A nanobody against a bacterial hydrolase

The target was a bacterial hydrolase, or possibly one domain of it.

Target sequence: MKPKKYKMTCPCCGYICRSDSPKGHFNTCEICFWEDDPIQSEDPNYSGGANDISLKDAQRNFNLFGACNKEFLKFVRPVNELDIRDPEWNYFKD

Starting nanobody: QVQLAESGGGLVQAGGSLRLSCAASGRTDDLVRIGWFRQAPGKERDFVAGILLDTGNKYYADSVKGRFTITRDNYKNTLYLQMDSLKPEDTAVYYCKGRRYLGEDGSIYDVWGQGTLVTVSS

Structure prediction before any mutation:
């Protein structure tokens, strides 16, 4: 069963995916494996949420090796030509 | 497919303890992570604690560190949340969630349980 109810931009990798729940409900991104924790989205430096690392660090990790955290490398999938990156999404800098 | 069932909720006085259980059934070999979340009345669902099944690494929200402990029964496919030094702000419906990697159709999806109510009276 694969419900496709919502189009959601992953806060970590910026790619648009479909989800059975709205933004901020801990959906797992299939590209980078980020879990959409609303506290971590609101405070990108906060590391005490669902993802064990901050959103800022996860974005850096995705840019470096294609996953929000290296422990998920065996589960993620590469970006392909059908994936759409949200043009309004922004990468956090220091 | 995987199913998660929470139990162990109830009414407890502040300072007290409860142990929640999350029983996993069905095709559990594909679970990557199991976690506890909670939703207080009128609030968004928050992360509480989780475990990465591959490594056994445990993660806790700052609000529960030192008070809550996750444990896993390797033989019963059951995750426990031991909740000590409970406070009224811990009152919430507690949910178990599994993050599943499903290789057979190449998709990933999350599985939620139905929830168990914890009420902490002052």
């Amino acid at each position: 069963m694969k419900p496709k109810k919502y189009k959601m931009t992953c806060p970590c990798c910026g790619y648009i995916c479909r989800s059975d729940s709205p933004k901020g409900h801990f959906n797992t991104c299939e590209i980078c494996f980020w879990e959409d924790d609303p506290i971590q989205s609101e405070d990108p430096n906060y590391s005490g949420g669902a993802n064990d690392i901050s959103l800022k660090d996860a974005q850096r990790n995705f840019n470096l090796f294609g996953a929000c955290n290296k422990e998920f490398l065996k589960f993620v999938r590469p970006v392909n030509e059908l994936d759409i990156r949200d043009p309004e999404w922004n990468y956090f800098k220091d | 497919q995987v199913q998660l069932a929470e139990s162990g909720g109830g009414l407890v006085q502040a300072g007290g303890s409860l142990r929640l259980s999350c029983a996993a059934s069905g095709r559990t070999d594909d679970l990557v992570r199991i976690g506890w979340f909670r939703q207080a009345p009128g609030k968004e669902r928050d992360f509480v604690a989780g475990i990465l099944l591959d490594t056994g690494n445990k993660y806790y929200a700052d609000s529960v560190k030192g008070r809550f402990t996750i444990t896993r029964d390797n033989y019963k496919n059951t995750l426990y949340l031991q909740m000590d030094s409970l406070k009224p702000e811990d009152t919430a419906v507690y949910y178990c969630k599994g993050r599943r990697y499903l290789g057979e159709d190449g998709s990933i999806y999350d599985v939620w349980g139905q929830g168990t109510l914890v009420t902490v009276s002052s």

The target site combined strand residues (Phe26, Thr28, Phe33, Glu35), a loop running from Tyr46 to Asp52, and helical residues (Glu71, Phe72, Lys74, Phe75). The nanobody, numbered sequentially and not by an antibody scheme, met it with all three CDR loops and part of its framework. Every structure and outcome here was a model prediction, and none came from experiment. Each step changed the incumbent, the best binder so far, and was compared with it.

Step 1. For the binder carrying Arg33Leu in CDR1, predicted association was strongly disfavored relative to the starting design. Arg33 had formed a salt bridge with target Glu35 and a hydrogen bond to the backbone of target Ala50. Leucine can make neither, which probably explained why no reliable pose emerged. The change was dropped.

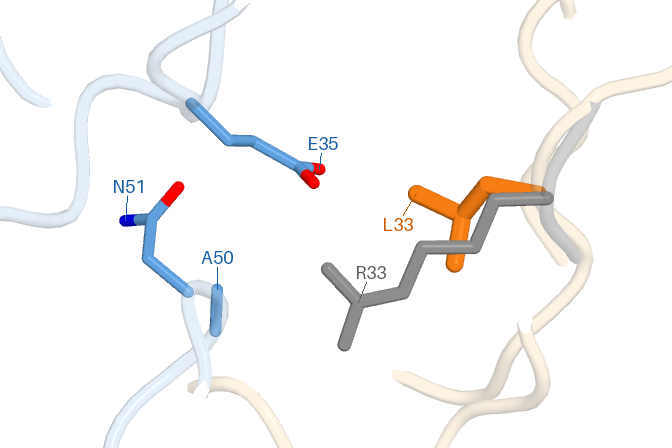
Arg33Leu laid onto the earlier pose near target Glu35 and Ala50, with the old side chain gray, the new one orange and target residues blue. Each close-up shows one of several predicted models, with close polar atoms joined by dashes; only those that persist from model to model count as bonds in the text.

Step 2. Predicted affinity class for Val32Trp (CDR1) with Arg99Trp (CDR3): compromised. Trp32 extended valine's packing on target Phe75 to Thr28, Phe33 and Phe72. Trp99 hydrogen-bonded to target Thr28 and Glu35 but lacked arginine's salt bridge, and binder Asp110 lost its bonds to Thr28. Two bulky rings may have crowded the site, and both were discarded.

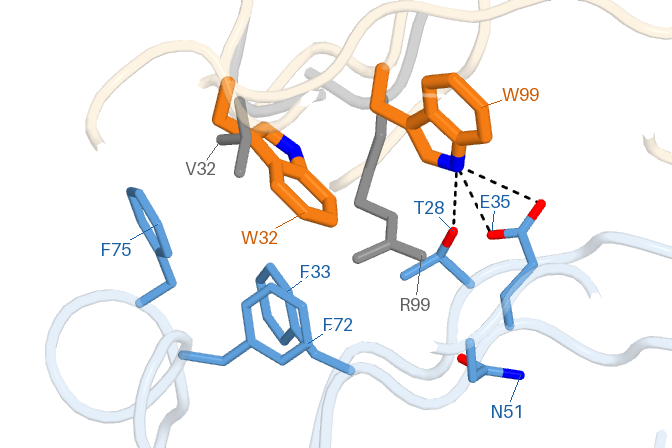
Val32Trp and Arg99Trp with target Thr28, Phe33, Glu35 and Phe75.

Step 3. Computationally, the binder carrying Arg99Phe bound far less favorably than the incumbent, and its placement was uncertain. Arg99 had hydrogen-bonded to target Thr28 and paired with target Glu35. A ring with no polar group probably suited these neighbors poorly, and arginine stayed.

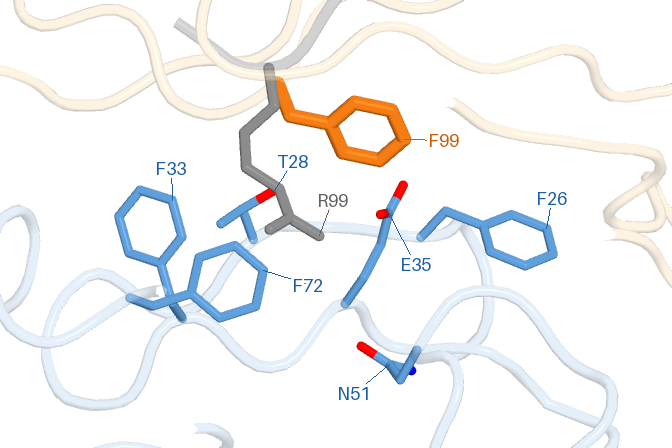
Arg99Phe laid onto the earlier pose near target Thr28, Phe33 and Glu35.

Step 4. Per the model, Asp105Gly in CDR3 probably left recognition of the target intact. Neither residue made a lasting contact, so the acid appeared dispensable. The incumbent was unchanged.

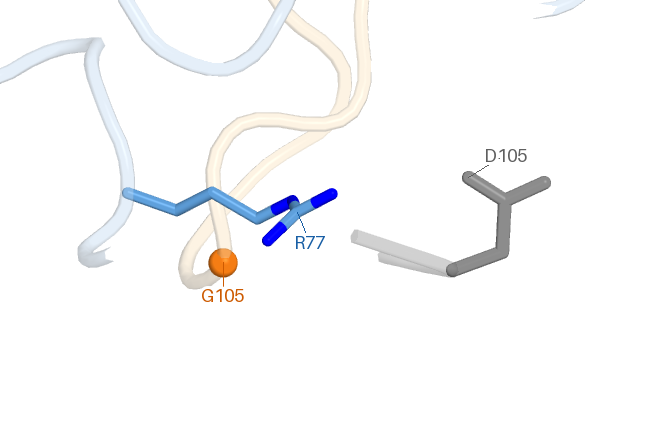
Asp105Gly near target Arg77, with the old binder laid onto the new pose.

Step 5. For the binder carrying Arg33Lys and Asp54Glu (CDR2), predicted association was favored over the incumbent. Lys33 kept both the salt bridge to target Glu35 and the bond to the target Ala50 backbone. Glu54 kept the salt bridge to target Lys74 and, being one carbon longer, also packed against it. Both charges were thus preserved with a different reach. Neither change could be credited alone, and the pair was carried forward.

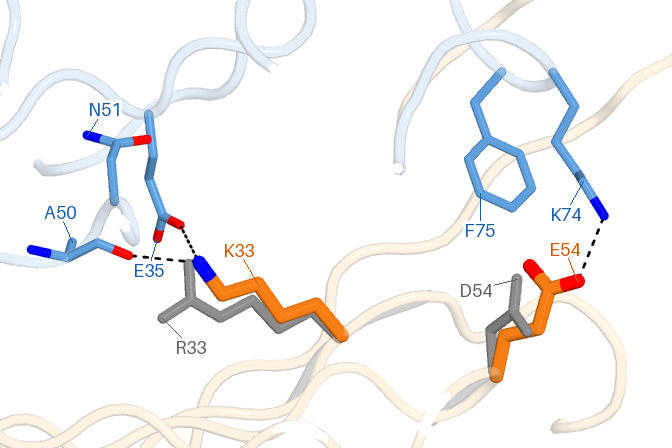
Arg33Lys and Asp54Glu with target Glu35, Ala50 and Lys74.

Step 6. Predicted affinity class for Lys33Ser with Lys97Gln (CDR3): severely compromised. Both lysines had formed salt bridges with target Glu35, and Lys97 had also bonded to the target Phe26 backbone. The variant found no dependable pose, plausibly because two positive charges had gone from around one carboxylate. Both lysines were retained.

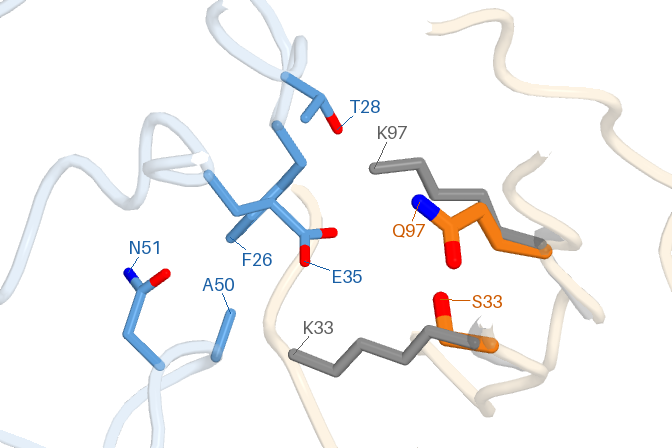
Lys33Ser and Lys97Gln laid onto the earlier pose near target Phe26, Glu35 and Ala50.

Step 7. Computationally, the binder carrying Tyr101Lys and Gly106Arg, both in CDR3, bound comparably to the incumbent. Lys101 packed on target Phe75 as tyrosine had, presumably through its hydrocarbon stem. Glycine had only grazed target Glu30, and arginine only grazed target Lys4. Binder Ile108 lost its packing while small contacts appeared elsewhere. Neither change was kept.

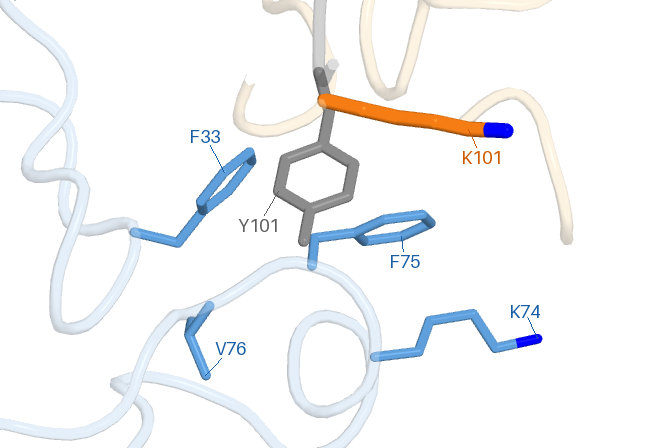
Tyr101Lys with target Phe33, Lys74 and Phe75.

Step 8. Per the model, Tyr59His (CDR2) with Lys97Phe probably impaired recognition severely. Tyr59 had packed on target Asp52 and hydrogen-bonded to target Glu71, while Lys97 had engaged target Phe26 and Glu35. No trustworthy pose remained to show which change mattered, although this was a second large setback involving Lys97. The pair was dropped.

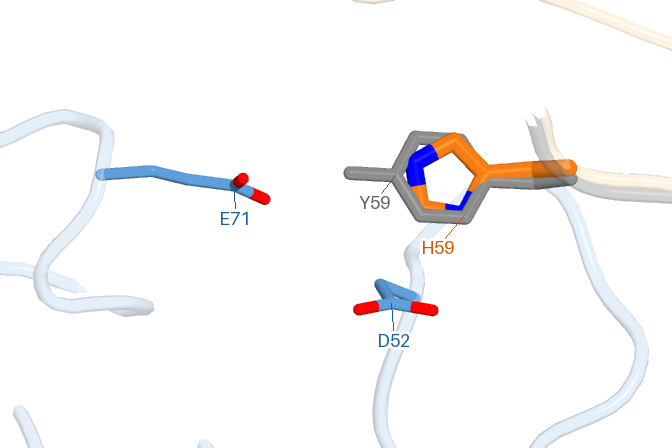
Tyr59His laid onto the earlier pose near target Asp52 and Glu71.

Step 9. For the binder carrying Thr55Ser (CDR2) and Asp105Leu, predicted association was favored over the incumbent. Thr55 had made no steady contact, whereas Ser55 hydrogen-bonded to target Glu71 through both side chain and backbone. Position 105 stayed clear of the target. Binder Phe37 and Phe47 gained packing on target Ala50 and Gly48, respectively. The serine bonds offered a plausible but unisolated explanation, and both changes entered the incumbent.

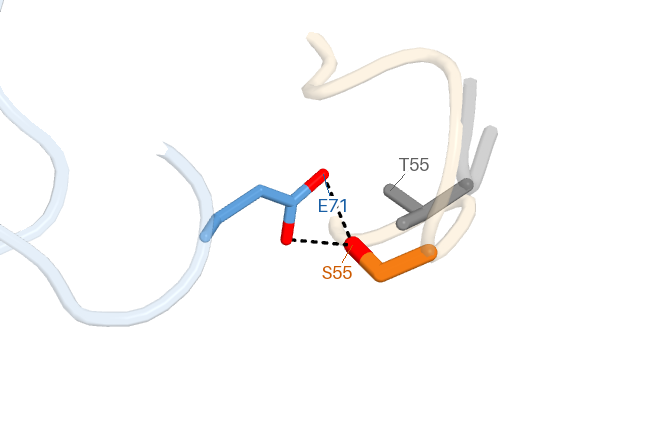
Thr55Ser with target Glu71.

Step 10. Predicted affinity class for Tyr59Arg with Tyr101Phe: compromised. Arg59 gained a salt bridge to target Asp52 but gave up tyrosine's packing on target Ala50 and Asn51 and its bond to the Ala50 backbone. Phe101 still packed on target Phe75, but lost the bond to its backbone and the contact with target Phe33. The new ion pair apparently did not repay these losses, so both tyrosines stayed.

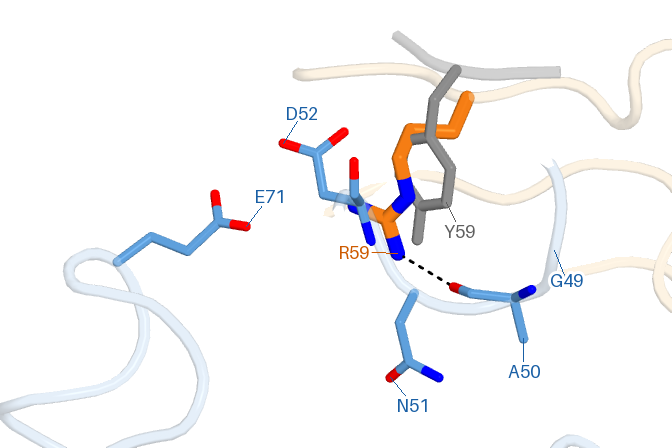
Tyr59Arg with target Ala50, Asn51 and Asp52.

Step 11. Computationally, the binder carrying Arg99Tyr and Asp110Leu (CDR3) bound comparably to the incumbent. Tyr99 replaced the salt bridge to target Glu35 with a hydrogen bond and packing. Leu110 lost aspartate's bond to target Thr28 and only brushed that strand. Set beside step 3, this suggested that position 99 needed a hydrogen-bonding group more than a charge, though the surrounding residues differed. The incumbent stood.

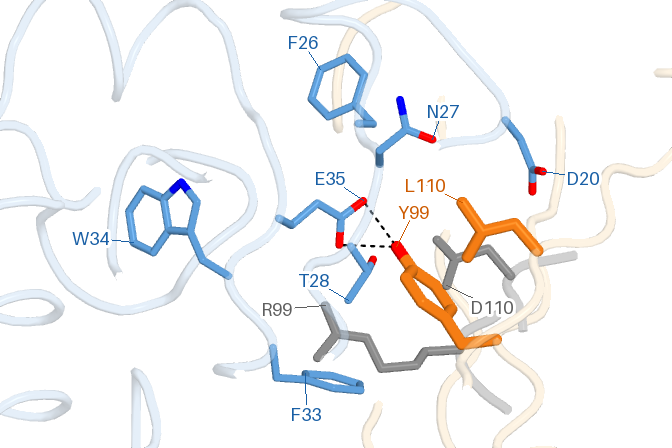
Arg99Tyr and Asp110Leu with target Phe26, Thr28 and Glu35.

Step 12. Per the model, Lys97Phe alone probably impaired recognition severely. The ring scarcely reached target Glu35, and both the salt bridge and lysine's bond to the target Phe26 backbone were gone. This pointed to the lysine's amino group as an anchor, and its loss could have sufficed to explain step 8. Lys97 was retained.

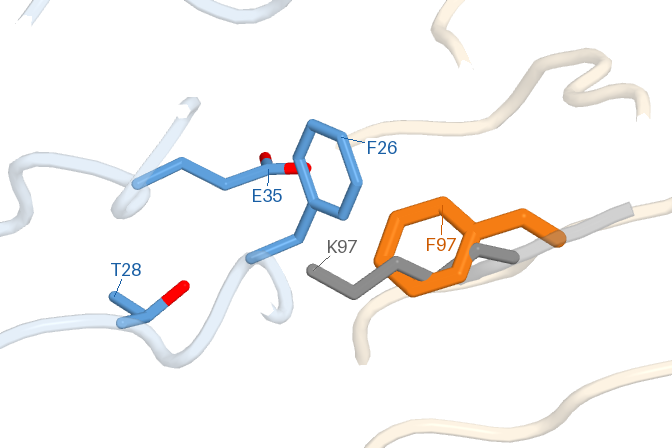
Lys97Phe with target Phe26, Thr28 and Glu35.

Step 13. For the binder carrying Val32Arg and Asn57Tyr (CDR2), predicted association was strongly disfavored, and the pose changed. Valine had packed on target Phe75, whereas arginine hardly touched target Phe72. Tyr57 traded asparagine's bond to target Asp52 for one to target Asp37 and packed on target Gly49 and Ala50. A long, charged residue may have fitted the aromatic patch badly, but the two effects were not separable. Both changes were discarded.

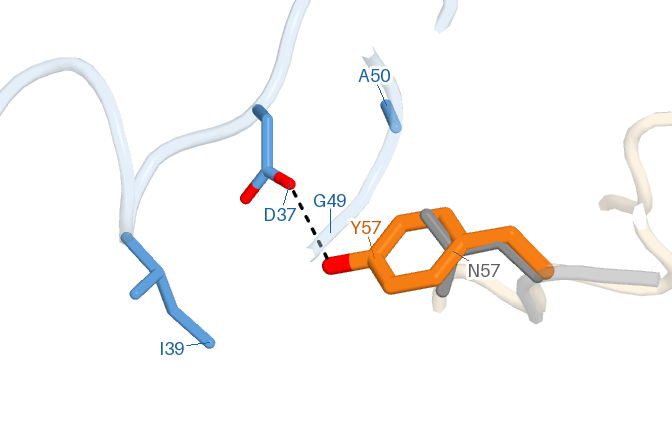
Asn57Tyr with target Asp37, Gly49 and Ala50, with the old binder laid onto the new pose.

Step 14. Predicted affinity class for Arg99Thr: improved. Threonine gave up the salt bridge to target Glu35, kept a hydrogen bond and packing with target Thr28, and packed on target Phe33. Binder Val32 gained packing on target Phe33 and Phe72, and binder Lys33 on target Phe33. A small polar residue probably let CDR1 settle against these rings while the two lysines still served Glu35. This variant became the incumbent.

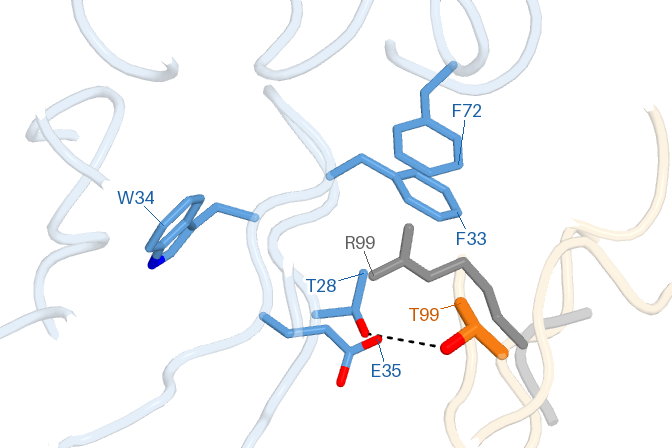
Arg99Thr with target Thr28, Phe33, Glu35 and Phe72.

Step 15. Computationally, the binder carrying Ile108Leu and Tyr109Trp, both in CDR3, bound less favorably than the incumbent. Leu108 preserved packing on target Thr28, Glu30 and Phe33 but lost the backbone hydrogen bond to target Lys4. Tyr109 had packed on Lys4, which tryptophan only skimmed. A looser hold on that lysine was the likely cost, and the pair was dropped.

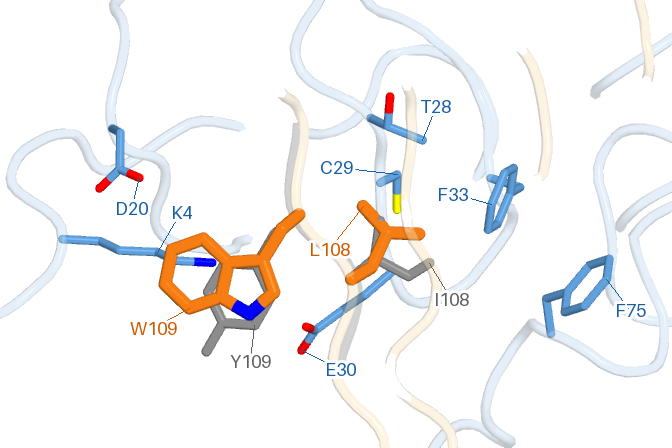
Ile108Leu and Tyr109Trp with target Lys4, Thr28, Glu30 and Phe33.

Step 16. Per the model, Asp110Glu probably left recognition intact. The longer acid reproduced both hydrogen bonds to target Thr28, to its side chain and its backbone. Binder Lys33 and Thr99 lost some packing without evident penalty. Aspartate stayed.

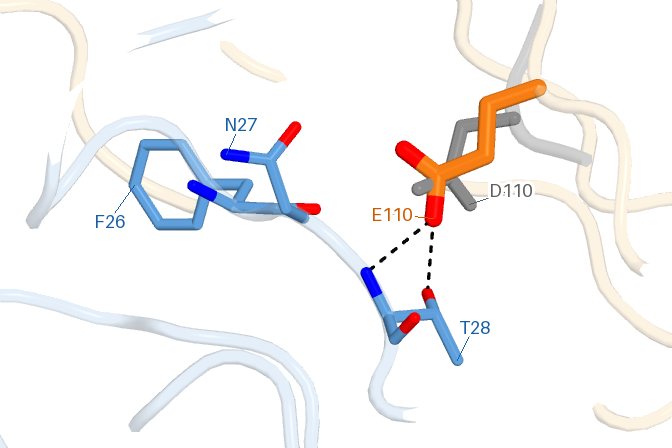
Asp110Glu with target Phe26, Asn27 and Thr28.

Step 17. For the binder carrying Tyr59Trp, predicted association was on par with the incumbent. Tryptophan kept the packing on target Ala50 and Asp52, added Asn51, and moved the hydrogen bond from the backbone of Ala50 to that of target Gly49. Either large aromatic donor seemed to suit this loop, and tyrosine was retained.

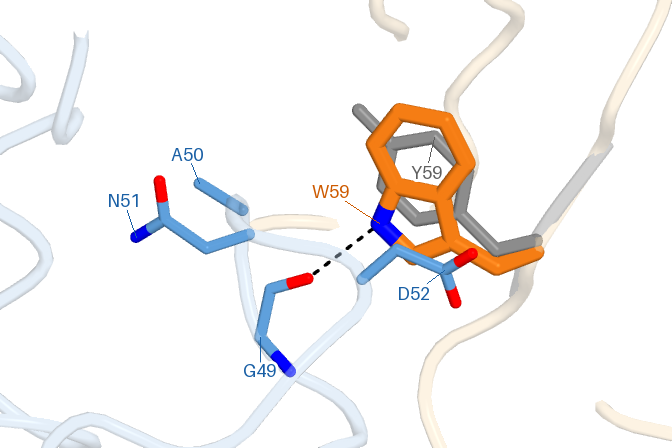
Tyr59Trp with target Gly49, Ala50, Asn51 and Asp52.

Step 18. Predicted affinity class for Ser55Thr with Gly103Pro (CDR3): unaltered. Threonine lost the bond to target Glu71, and position 103 made no steady contact either way. Binder Lys33 and Lys97 gained bonds to target Ala50 and Thr28, respectively, perhaps compensating. This cast doubt on the serine bond as the sole source of the gain in step 9. Neither change was kept.

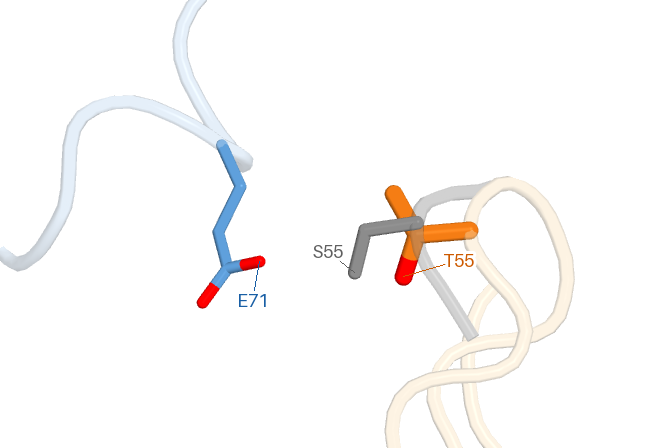
Ser55Thr with target Glu71.

Step 19. Computationally, the binder carrying Asn57Tyr and Lys97Asp bound far less favorably than the incumbent. Asn57 had only grazed target Glu71, and Tyr57 bonded to and packed on target Asp52. Asp97 bonded to target His25 but lost lysine's links to target Phe26 and Glu35. Placing an acid near Glu35 was the likelier cause, given step 12, although Tyr57 was never tested alone. Both changes were dropped.

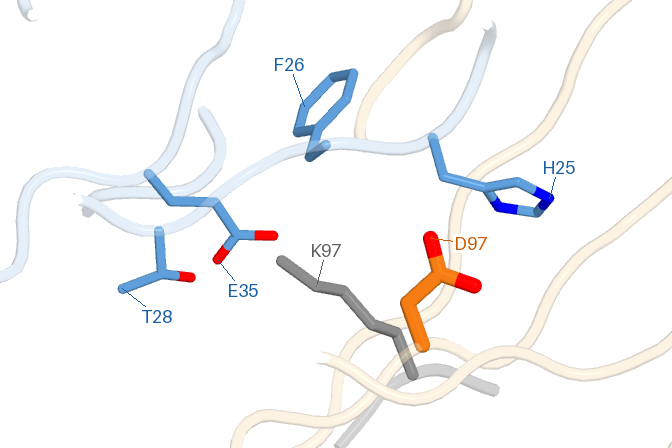
Lys97Asp with target His25, Phe26 and Glu35.

The best design overall came from step 14 and carried Arg33Lys, Asp54Glu, Thr55Ser, Arg99Thr and Asp105Leu. It was predicted to bind far better than the starting nanobody, with a confidently modelled interface.

Final nanobody: QVQLAESGGGLVQAGGSLRLSCAASGRTDDLVKIGWFRQAPGKERDFVAGILLESGNKYYADSVKGRFTITRDNYKNTLYLQMDSLKPEDTAVYYCKGTRYLGELGSIYDVWGQGTLVTVSS

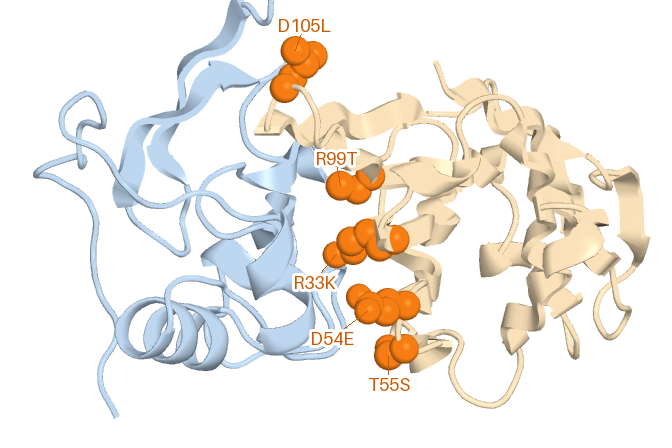
The final complex, with the target pale blue, the binder pale orange and side chains that differ from the start as orange spheres.

The predictions favored, above all, positive side chains at binder positions 33 and 97 facing target Glu35, with lysine at both in the best design. Every variant that removed either charge fared far worse. At position 99 they favored a small hydrogen-bonding residue against target Thr28 and Phe33: threonine surpassed arginine, while phenylalanine was strongly disfavored.

Around this center, the preferred binder set compact Val32 against target Phe33, Phe72 and Phe75, an acid at 54 against target Lys74, and tyrosine or tryptophan at 59 along the target Ala50 loop. Ile108 and Tyr109 held target Lys4. Framework residues Phe37, Arg45 and Trp112 covered target Phe26, though they were never varied. Positions 55 and 110 offered polar contacts that appeared dispensable, and 103, 105 and 106 seemed tolerant. The predictions argued against neutral or acidic residues at 97, uncharged residues at 33 and, on the weaker evidence of paired changes, bulky residues at 32, arginine at 59 and tyrosine at 57.